Interviewer: What chemical problem does this site on a bacterial toxin pose for a nanobody?

Designer: It mixes hydrophobic side chains with charged ones and exposed backbone, so a binder has to cover greasy surface while giving polar groups partners. The structures and binding effects here are all computed, not measured.

Interviewer: The target is: MKPFHWNPTKNQQLITQRGLSFDEIVQAIAQGQLLDVIEHPNTEQYSHQKIFIVKIKDYVYLVPFVENESEIFLKTIIPSRKMKKKYLGG

The starting nanobody, numbered sequentially along its chain, is: EVQLVESGGGLVQPGGSLRLSCAASGSIFRILRMAWYRQAPGKGRELVAGILGTGRTRYADSVKGRFTISRDNAKNTLYLQMNSLRPEDTAVYYCAFLIVEGSSTYISLYWGQGTLVTVSS

Computed backbone of the complex, before any changes:
């Protein structure tokens, strides 16, 4: 059973706007490119959200998600120069 | 198919220690993430500690410095060493593995059945 889910409309927006889909995120994770899992920085407002730090090619993406016993729901995909520097070096 | 079995829970006094184990059996191609979660009565499930397949570890602020997550790669076993236990650590502890099964790219999330930790004076 696939644990990863997302809003299909959001996925299409990401494809259109950034050329990157949640399917590609899942593929990268399966291939061992999950660099870290961190808490959302605003834990008071977003205490149930965590963030996958994912490498695709030579760049790094933040993928906020919520998780329960049955699924991991991906919210969006955010490219991050800061996290690229932190995890891959400058 | 993968099965996870937790052990090591029990009753302990405040300040005490317990070591939880979670043994995985089945066909695992790649371990992406292993984690301990806990759920106190009337509360939601919360992450306690996680370890990625690469070895990187993360801890909830409430347990940092007291709990240590570790793994034994040869046995596919996850551990949680819990020291300086407090009454607020009382919960059912669950392990969760995010893995790639067999030789495919199929990702699965598995949960154990839980082991109860009670910390009471």
């Amino acid at each position: 059973m696939k644990p990863f889910h997302w809003n299909p409309t959001k996925n299409q927006q990401l494809i259109t706007q950034r050329g990157l889909s949640f399917d590609e995120i899942v593929q990268a994770i399966a291939q061992g490119q999950l660099l870290d899992v961190i808490e959302h920085p605003n834990t008071e407002q977003y205490s149930h959200q965590k963030i996958f730090i994912v490498k695709i090619k030579d760049y790094v993406y933040l993928v906020p998600f919520v998780e329960n016993e049955s699924e991991i729901f991906l919210k969006t995909i955010i490219p991050s120069r800061k996290m690229k520097k932190k995890y891959l070096g400058g | 198919e993968v099965q996870l079995v937790e052990s090591g829970g029990g009753l302990v006094q405040p300040g005490g220690s317990l070591r939880l184990s979670c043994a995985a059996s089945g066909s695992i191609f790649r371990i992406l993430r292993m984690a301990w979660y806990r759920q106190a009565p009337g509360k939601g499930r919360e992450l306690v500690a996680g370890i990625l397949g690469t070895g990187r570890t993360r801890y909830a602020d409430s347990v940092k410095g007291r709990f240590t997550i570790s793994r034994d790669n040869a046995k596919n076993t996850l551990y949680l060493q819990m020291n300086s236990l407090r009454p607020e650590d009382t919960a059912v502890y669950y392990c969760a593995f995010l893995i790639v099964e067999g030789s495919s790219t199929y990702i699965s999330l598995y949960w154990g059945q839980g082991t109860l930790v009670t910390v009471s004076s």

Does R58K/L109V gain or lose predicted affinity against this start?

Designer: It loses a great deal, and has no reliable pose. In the binder, R58 of CDR2 forms a salt bridge with target D36, and L109 of CDR3 rests on target P3. Lysine keeps the charge but changes its geometry, while valine shortens the reach. Either could be responsible.

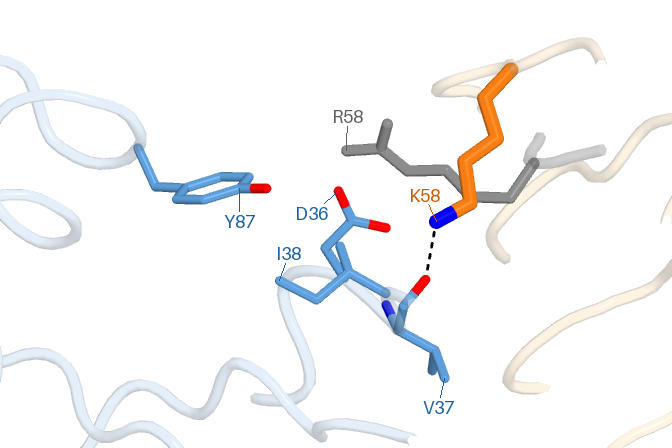
R58K near target D36 and Y87, with the old side chain gray, the new one orange and target residues blue. In every panel, a dashed line is a polar contact in that particular model; the text follows the consensus of the predictions, so the two can differ.

Interviewer: Could you check whether T54N gives the target a stronger partner than the start?

Designer: Yes, a stronger one in the prediction, making it the best design so far. T54 in CDR2 has no consistent contact, whereas asparagine hydrogen-bonds to the backbone of target L35. Its amide probably reaches a group that threonine's hydroxyl cannot.

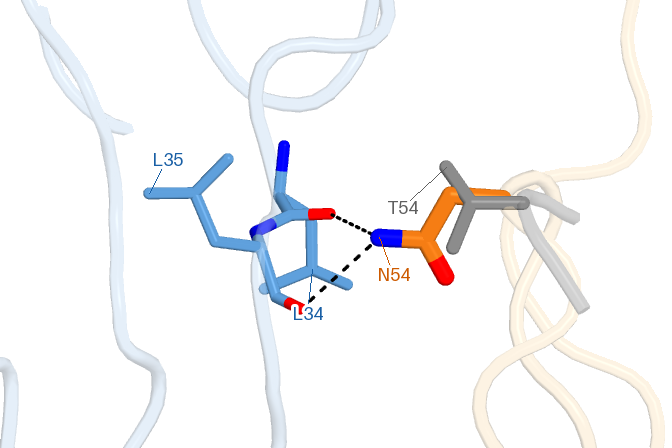
T54N beside target L34 and L35.

Interviewer: Does L98H/V100A/S108T/L109F make that a better binder?

Designer: No, a far worse one as modelled, with no dependable pose. All are in CDR3, where L98 lies against target F4 and I72, V100 against A30 and L109 against P3, while S108 grazes M1 and P3. Adding polarity and resizing side chains may spoil this hydrophobic fit, but no single substitution can be blamed.

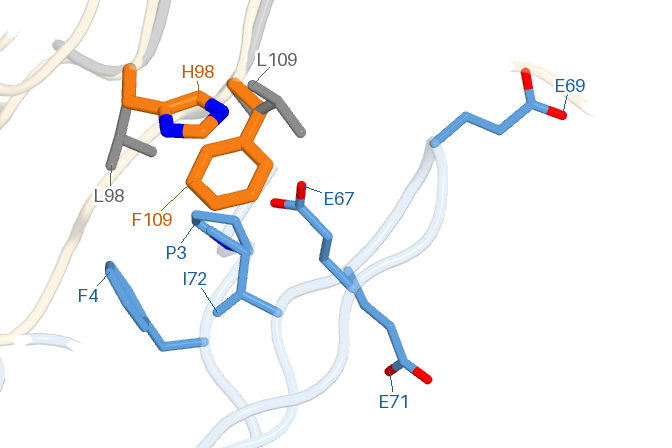
L109F and L98H laid onto the earlier pose, near target P3, F4 and I72.

Interviewer: Any binding penalty from I107T?

Designer: Yes, a large predicted penalty, and the pose becomes uncertain. I107 in CDR3 sits against target F4, I29 and A30. Threonine is smaller and brings a hydroxyl, which presumably suits that nonpolar patch poorly.

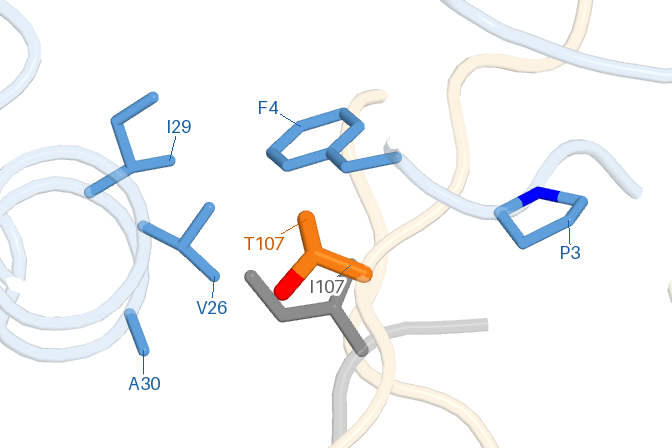
I107T with target F4, I29 and A30.

Interviewer: Does R33Q hurt binding?

Designer: Yes, it is predicted to hurt badly, leaving no trustworthy pose. R33 in CDR1 forms a salt bridge with target E67. Neutral glutamine cannot, and it may offer too little packing to compensate.

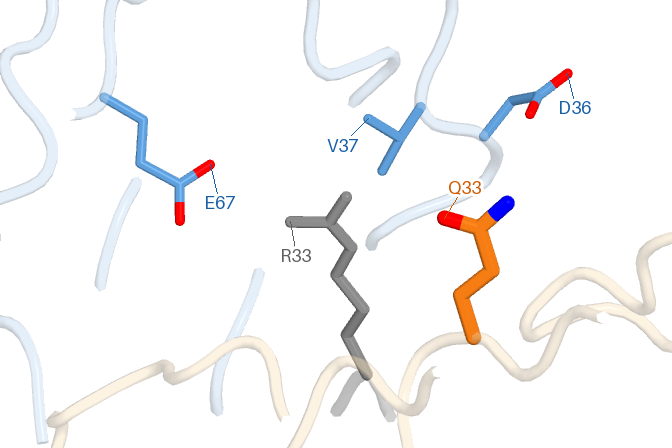
R33Q near target V37 and E67.

Interviewer: Frankly, is L32I/I107V bad news?

Designer: Yes, computed binding suffers greatly, and the placement is unreliable. Binder L32 in CDR1 touches target I29 and A30, as does binder I107, which also meets F4. Both replacements are hydrophobic, so greasiness alone seems insufficient, though their effects cannot be separated.

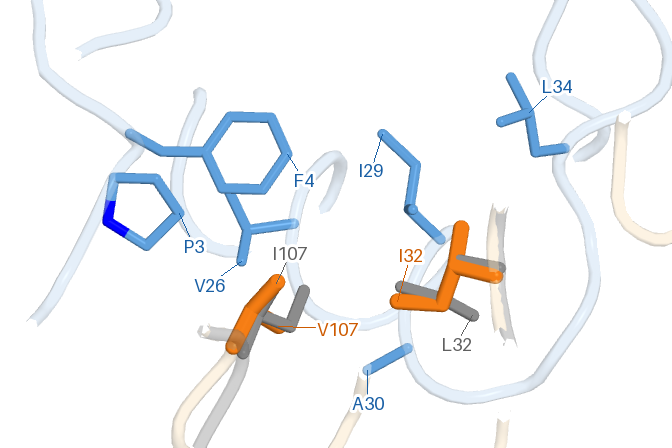
I107V and L32I laid onto the earlier pose, near target F4, I29 and A30.

Interviewer: Does L32Y/R33K gain or lose affinity compared with the best design so far?

Designer: It loses heavily in the prediction, with no convincing pose. In CDR1, tyrosine may crowd target I29 and A30 where leucine fits, or lysine may fail to reproduce arginine's salt bridge with target E67.

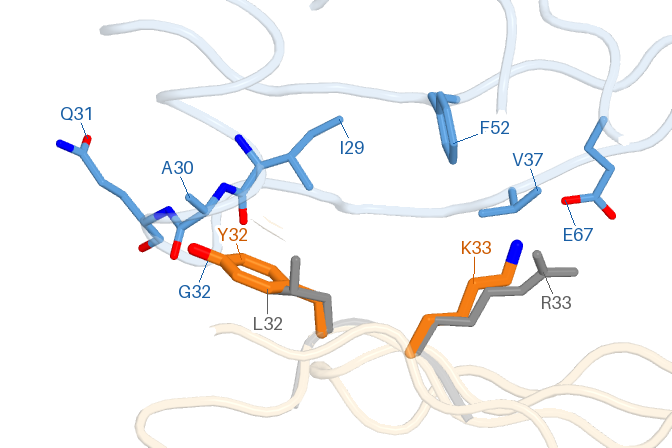
L32Y and R33K laid onto the earlier pose, near target I29, A30 and E67.

Interviewer: Would S108P give the target a stronger partner?

Designer: No, a much weaker one as computed, and its pose is doubtful. Binder S108 only brushes target M1 and P3, so lost contact explains little. Proline restricts the backbone and may distort CDR3.

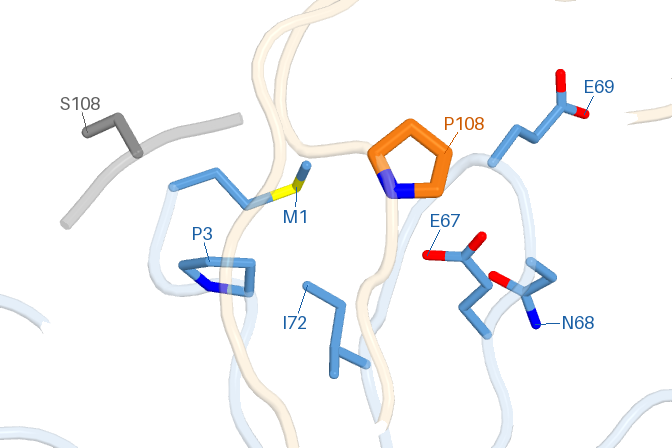
S108P laid onto the earlier pose, near target M1 and P3.

Interviewer: Does L32P make a better binder?

Designer: Yes, the prediction says it does, and it joins T54N in the best design so far. Leucine touches target I29 and A30, while proline keeps only I29, so contacts don't explain the gain. The ring may hold CDR1 in a useful shape.

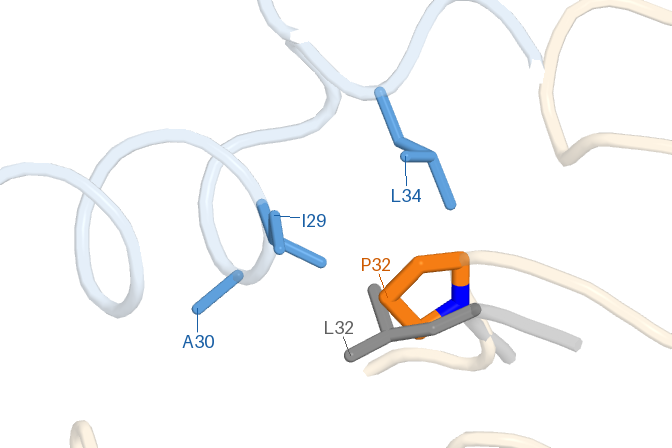
L32P beside target I29 and A30.

Interviewer: Any penalty from R33Y/L52V/I107L/L109Q?

Designer: None; it's a predicted bonus, and all are carried forward. In this background, binder R33 merely skims target V37, whereas tyrosine lies against L34 and V37. In CDR2, V52 adds target L35 to leucine's contacts with L34 and D36. In CDR3, L107 adds target V26 to F4 and I29. Binder L109 hardly reaches target M1, but Q109 rests on K2 and I72 and makes a backbone-to-backbone hydrogen bond with K2.

Elsewhere, binder R58 gains a hydrogen bond to target Y87, and framework W111 meets target K2. The fit looks more complete, but the credit belongs to the group.

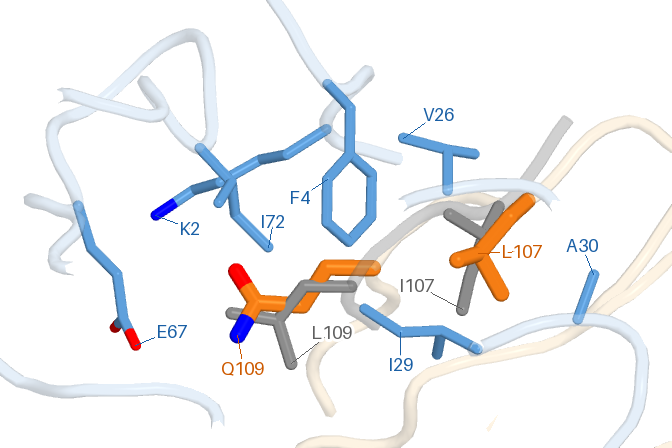
I107L and L109Q with target K2, F4, V26, I29 and I72.

Interviewer: Does R56G/L98H/Y106F/L107F hurt binding?

Designer: Yes, severely in the model, with no credible pose. Glycine removes the CDR2 arginine that lies against target D36 and Y87 and hydrogen-bonds to the L35 backbone. In CDR3, histidine brings polarity to target F4 and F52, and F107 brings bulk to F4, V26 and I29. Binder Y106 has no lasting contact to lose. Several causes are plausible.

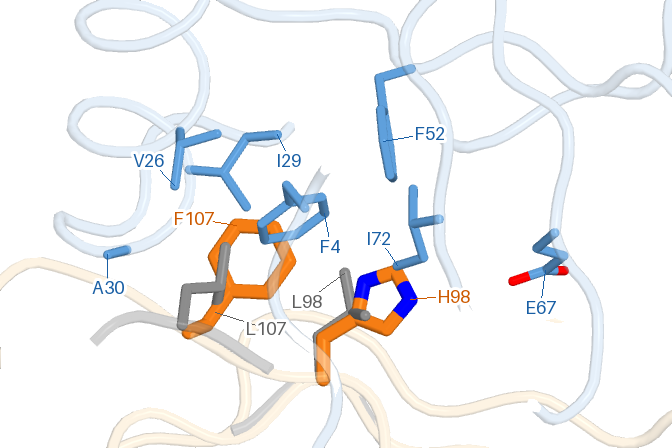
L107F and L98H with target F4, V26, I29 and F52.

Interviewer: Is L107I/Y110S bad news?

Designer: Yes, predicted binding suffers. Isoleucine still touches target F4, V26 and I29. Further along CDR3, serine scarcely reaches target M1, which Y110 covers, and binder W111 loses target K2. Thinner packing on the target's N-terminus may contribute, as may isoleucine's shape.

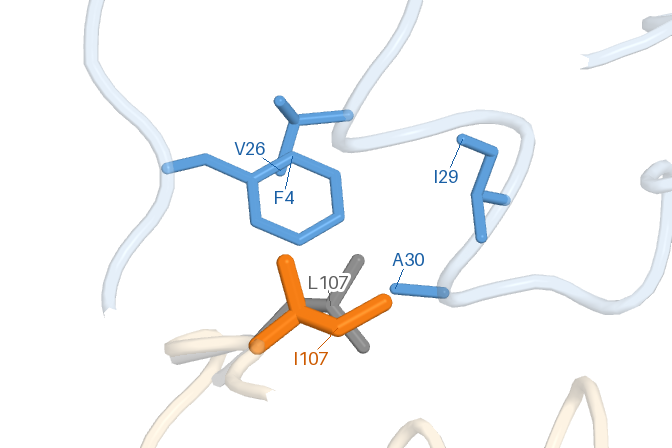
L107I with target F4, V26 and I29.

Interviewer: Does S104T/S108G gain or lose affinity?

Designer: It gains predicted affinity and becomes the best design so far. CDR3 position 104 has no stable contact either way. S108 rests on target M1, while glycine only grazes M1, K2 and F4. The contacts don't account for the gain. Glycine's backbone freedom might help, but it isn't tested alone.

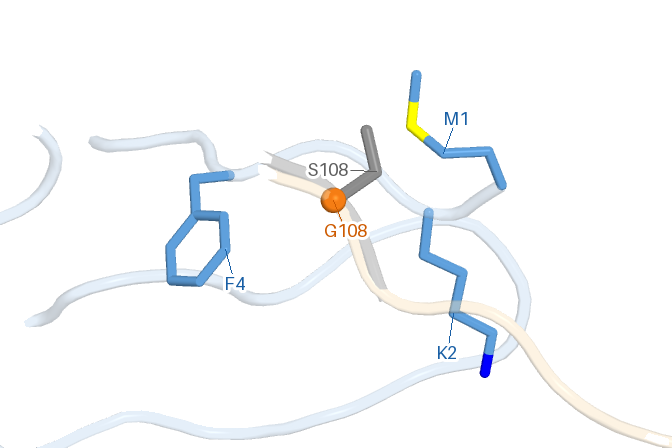
S108G near target M1, K2 and F4.

Interviewer: Could you check whether Y33R/L107F gives a stronger partner?

Designer: No, a weaker one by prediction. Arginine keeps tyrosine's contacts with target L34 and V37, and phenylalanine adds target A30. Binder Y106 picks up target M1, and a hydrogen bond to target E67 passes from framework Y37 to W111. However, binder V52 loses target D36, and N54 loses its bond to the target L35 backbone. New contacts in one place may be shifting the binder at CDR2's expense.

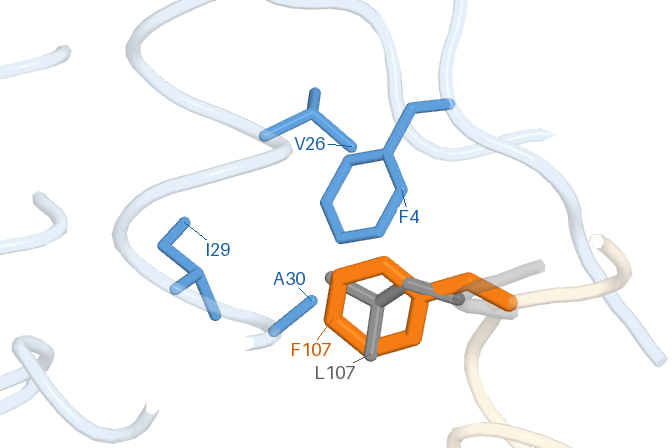
L107F with target F4, V26, I29 and A30.

Interviewer: Does L107V make a better binder?

Designer: No, it is predicted to be worse. Valine keeps target F4 and picks up A30, but loses V26 and I29. It seems too short to span the patch that leucine covers.

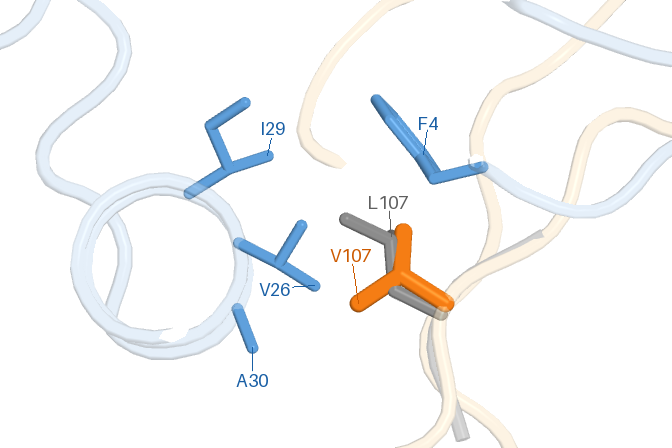
L107V with target F4, V26, I29 and A30.

Interviewer: Any penalty from R30L/P32Y/Y33K/L98R?

Designer: Yes, a heavy computed penalty, with the pose unresolved. In CDR1, R30 hydrogen-bonds to the backbone of target A30 and lies along Q31 and G32, and leucine's side chain cannot make that bond. Tyrosine replaces the compact proline against target I29. Binder K33 and R98 put charges where the partners are hydrophobic: target L34 and V37, and F4 and F52, respectively. Any of these could contribute.

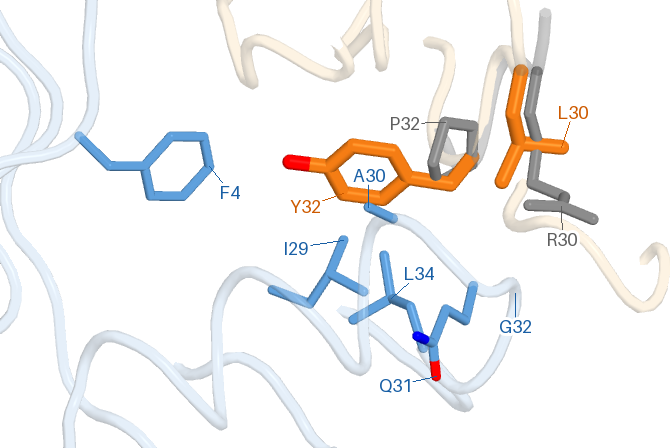
R30L and P32Y laid onto the earlier pose, near target I29, A30, Q31 and G32.

Interviewer: Does L107I alone hurt binding?

Designer: Yes, it hurts in the prediction. Isoleucine retains target F4 but lets go of V26 and I29, and binder Y33 loses target L34. Leucine and isoleucine are isomers, so this points to shape: branching farther from the backbone appears to fit better here.

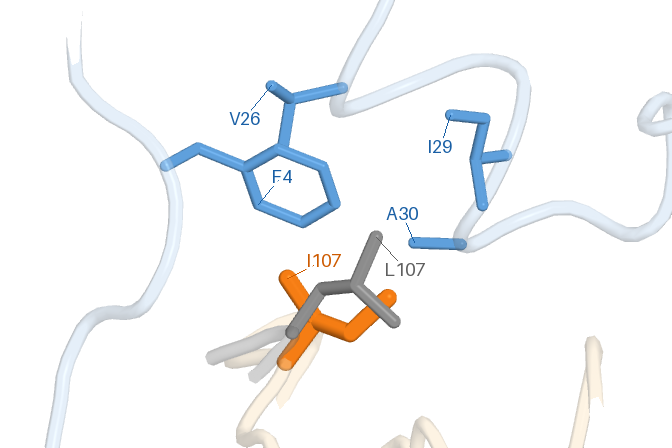
L107I with target F4, V26 and I29.

Interviewer: Frankly, is R56E bad news?

Designer: Yes, modelled binding suffers greatly. The CDR2 arginine bonds to the target L35 backbone and lies against D36 and Y87. Glutamate keeps no consistent contact, and binder N54 also loses its bond to L35. Repulsion from the acidic D36 is a likely reason, along with the loss of a hydrogen-bond donor.

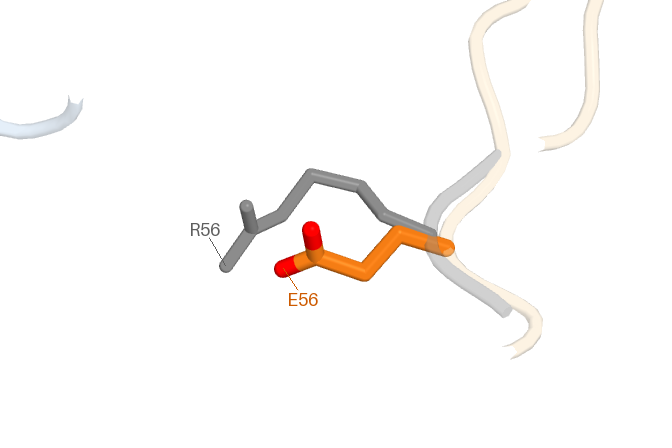
R56E with the old binder laid onto the new pose, and no target residue close enough to draw.

Interviewer: Does Y110L gain or lose affinity?

Designer: It loses a great deal of predicted affinity. Leucine still touches target M1, and binder I99 now does too. Yet binder Y37 loses its hydrogen bond to target E67, and binder N54 and R56 lose theirs to the target L35 backbone. The tyrosine may help seat the whole binder, although its local contact doesn't show how.

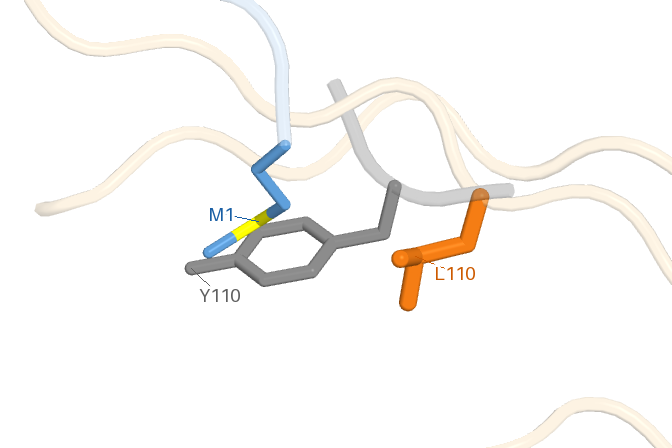
Y110L beside target M1.

Interviewer: Which design is best overall?

Designer: The one carrying L32P/R33Y/L52V/T54N/S104T/I107L/S108G/L109Q. It is predicted to bind far better than the start, and its modelled interface is confident.

Its sequence is: EVQLVESGGGLVQPGGSLRLSCAASGSIFRIPYMAWYRQAPGKGRELVAGIVGNGRTRYADSVKGRFTISRDNAKNTLYLQMNSLRPEDTAVYYCAFLIVEGSTTYLGQYWGQGTLVTVSS

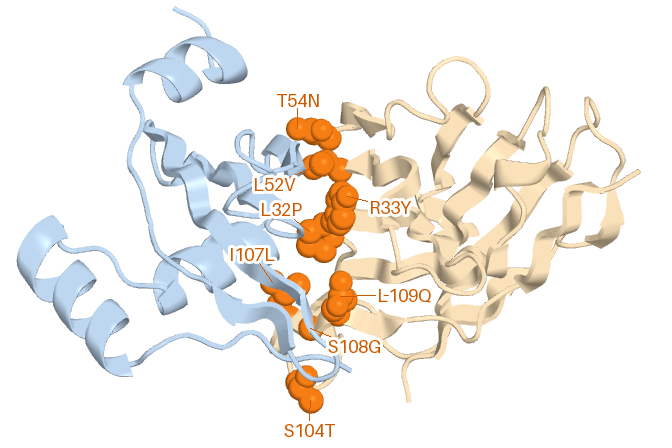
The final complex, with the target pale blue, the binder pale orange and side chains that differ from the start as orange spheres.

Interviewer: So what does this target want from a binder?

Designer: The predictions favor hydrophobic packing of the right shape, with polar anchors beside it. Target F4, V26 and I29 suit leucine at binder position 107, supported by L98 against target F4 and F52 and a compact P32 against target I29. The target strand around L35 and D36 favors hydrogen-bond donors and positive charge, supplied by binder N54, R56 and R58. At the target's N-terminus, binder Y110 is worth keeping. Binder Y33, V52, G108 and Q109 fit the best design, though each arrives with other substitutions.

The predictions argue against a shorter, polar or beta-branched side chain at binder position 107, an acid at 56, proline at 108, and leucine at 110. They also warn against substitutions that keep a local contact while costing the hydrogen bonds to the target L35 backbone.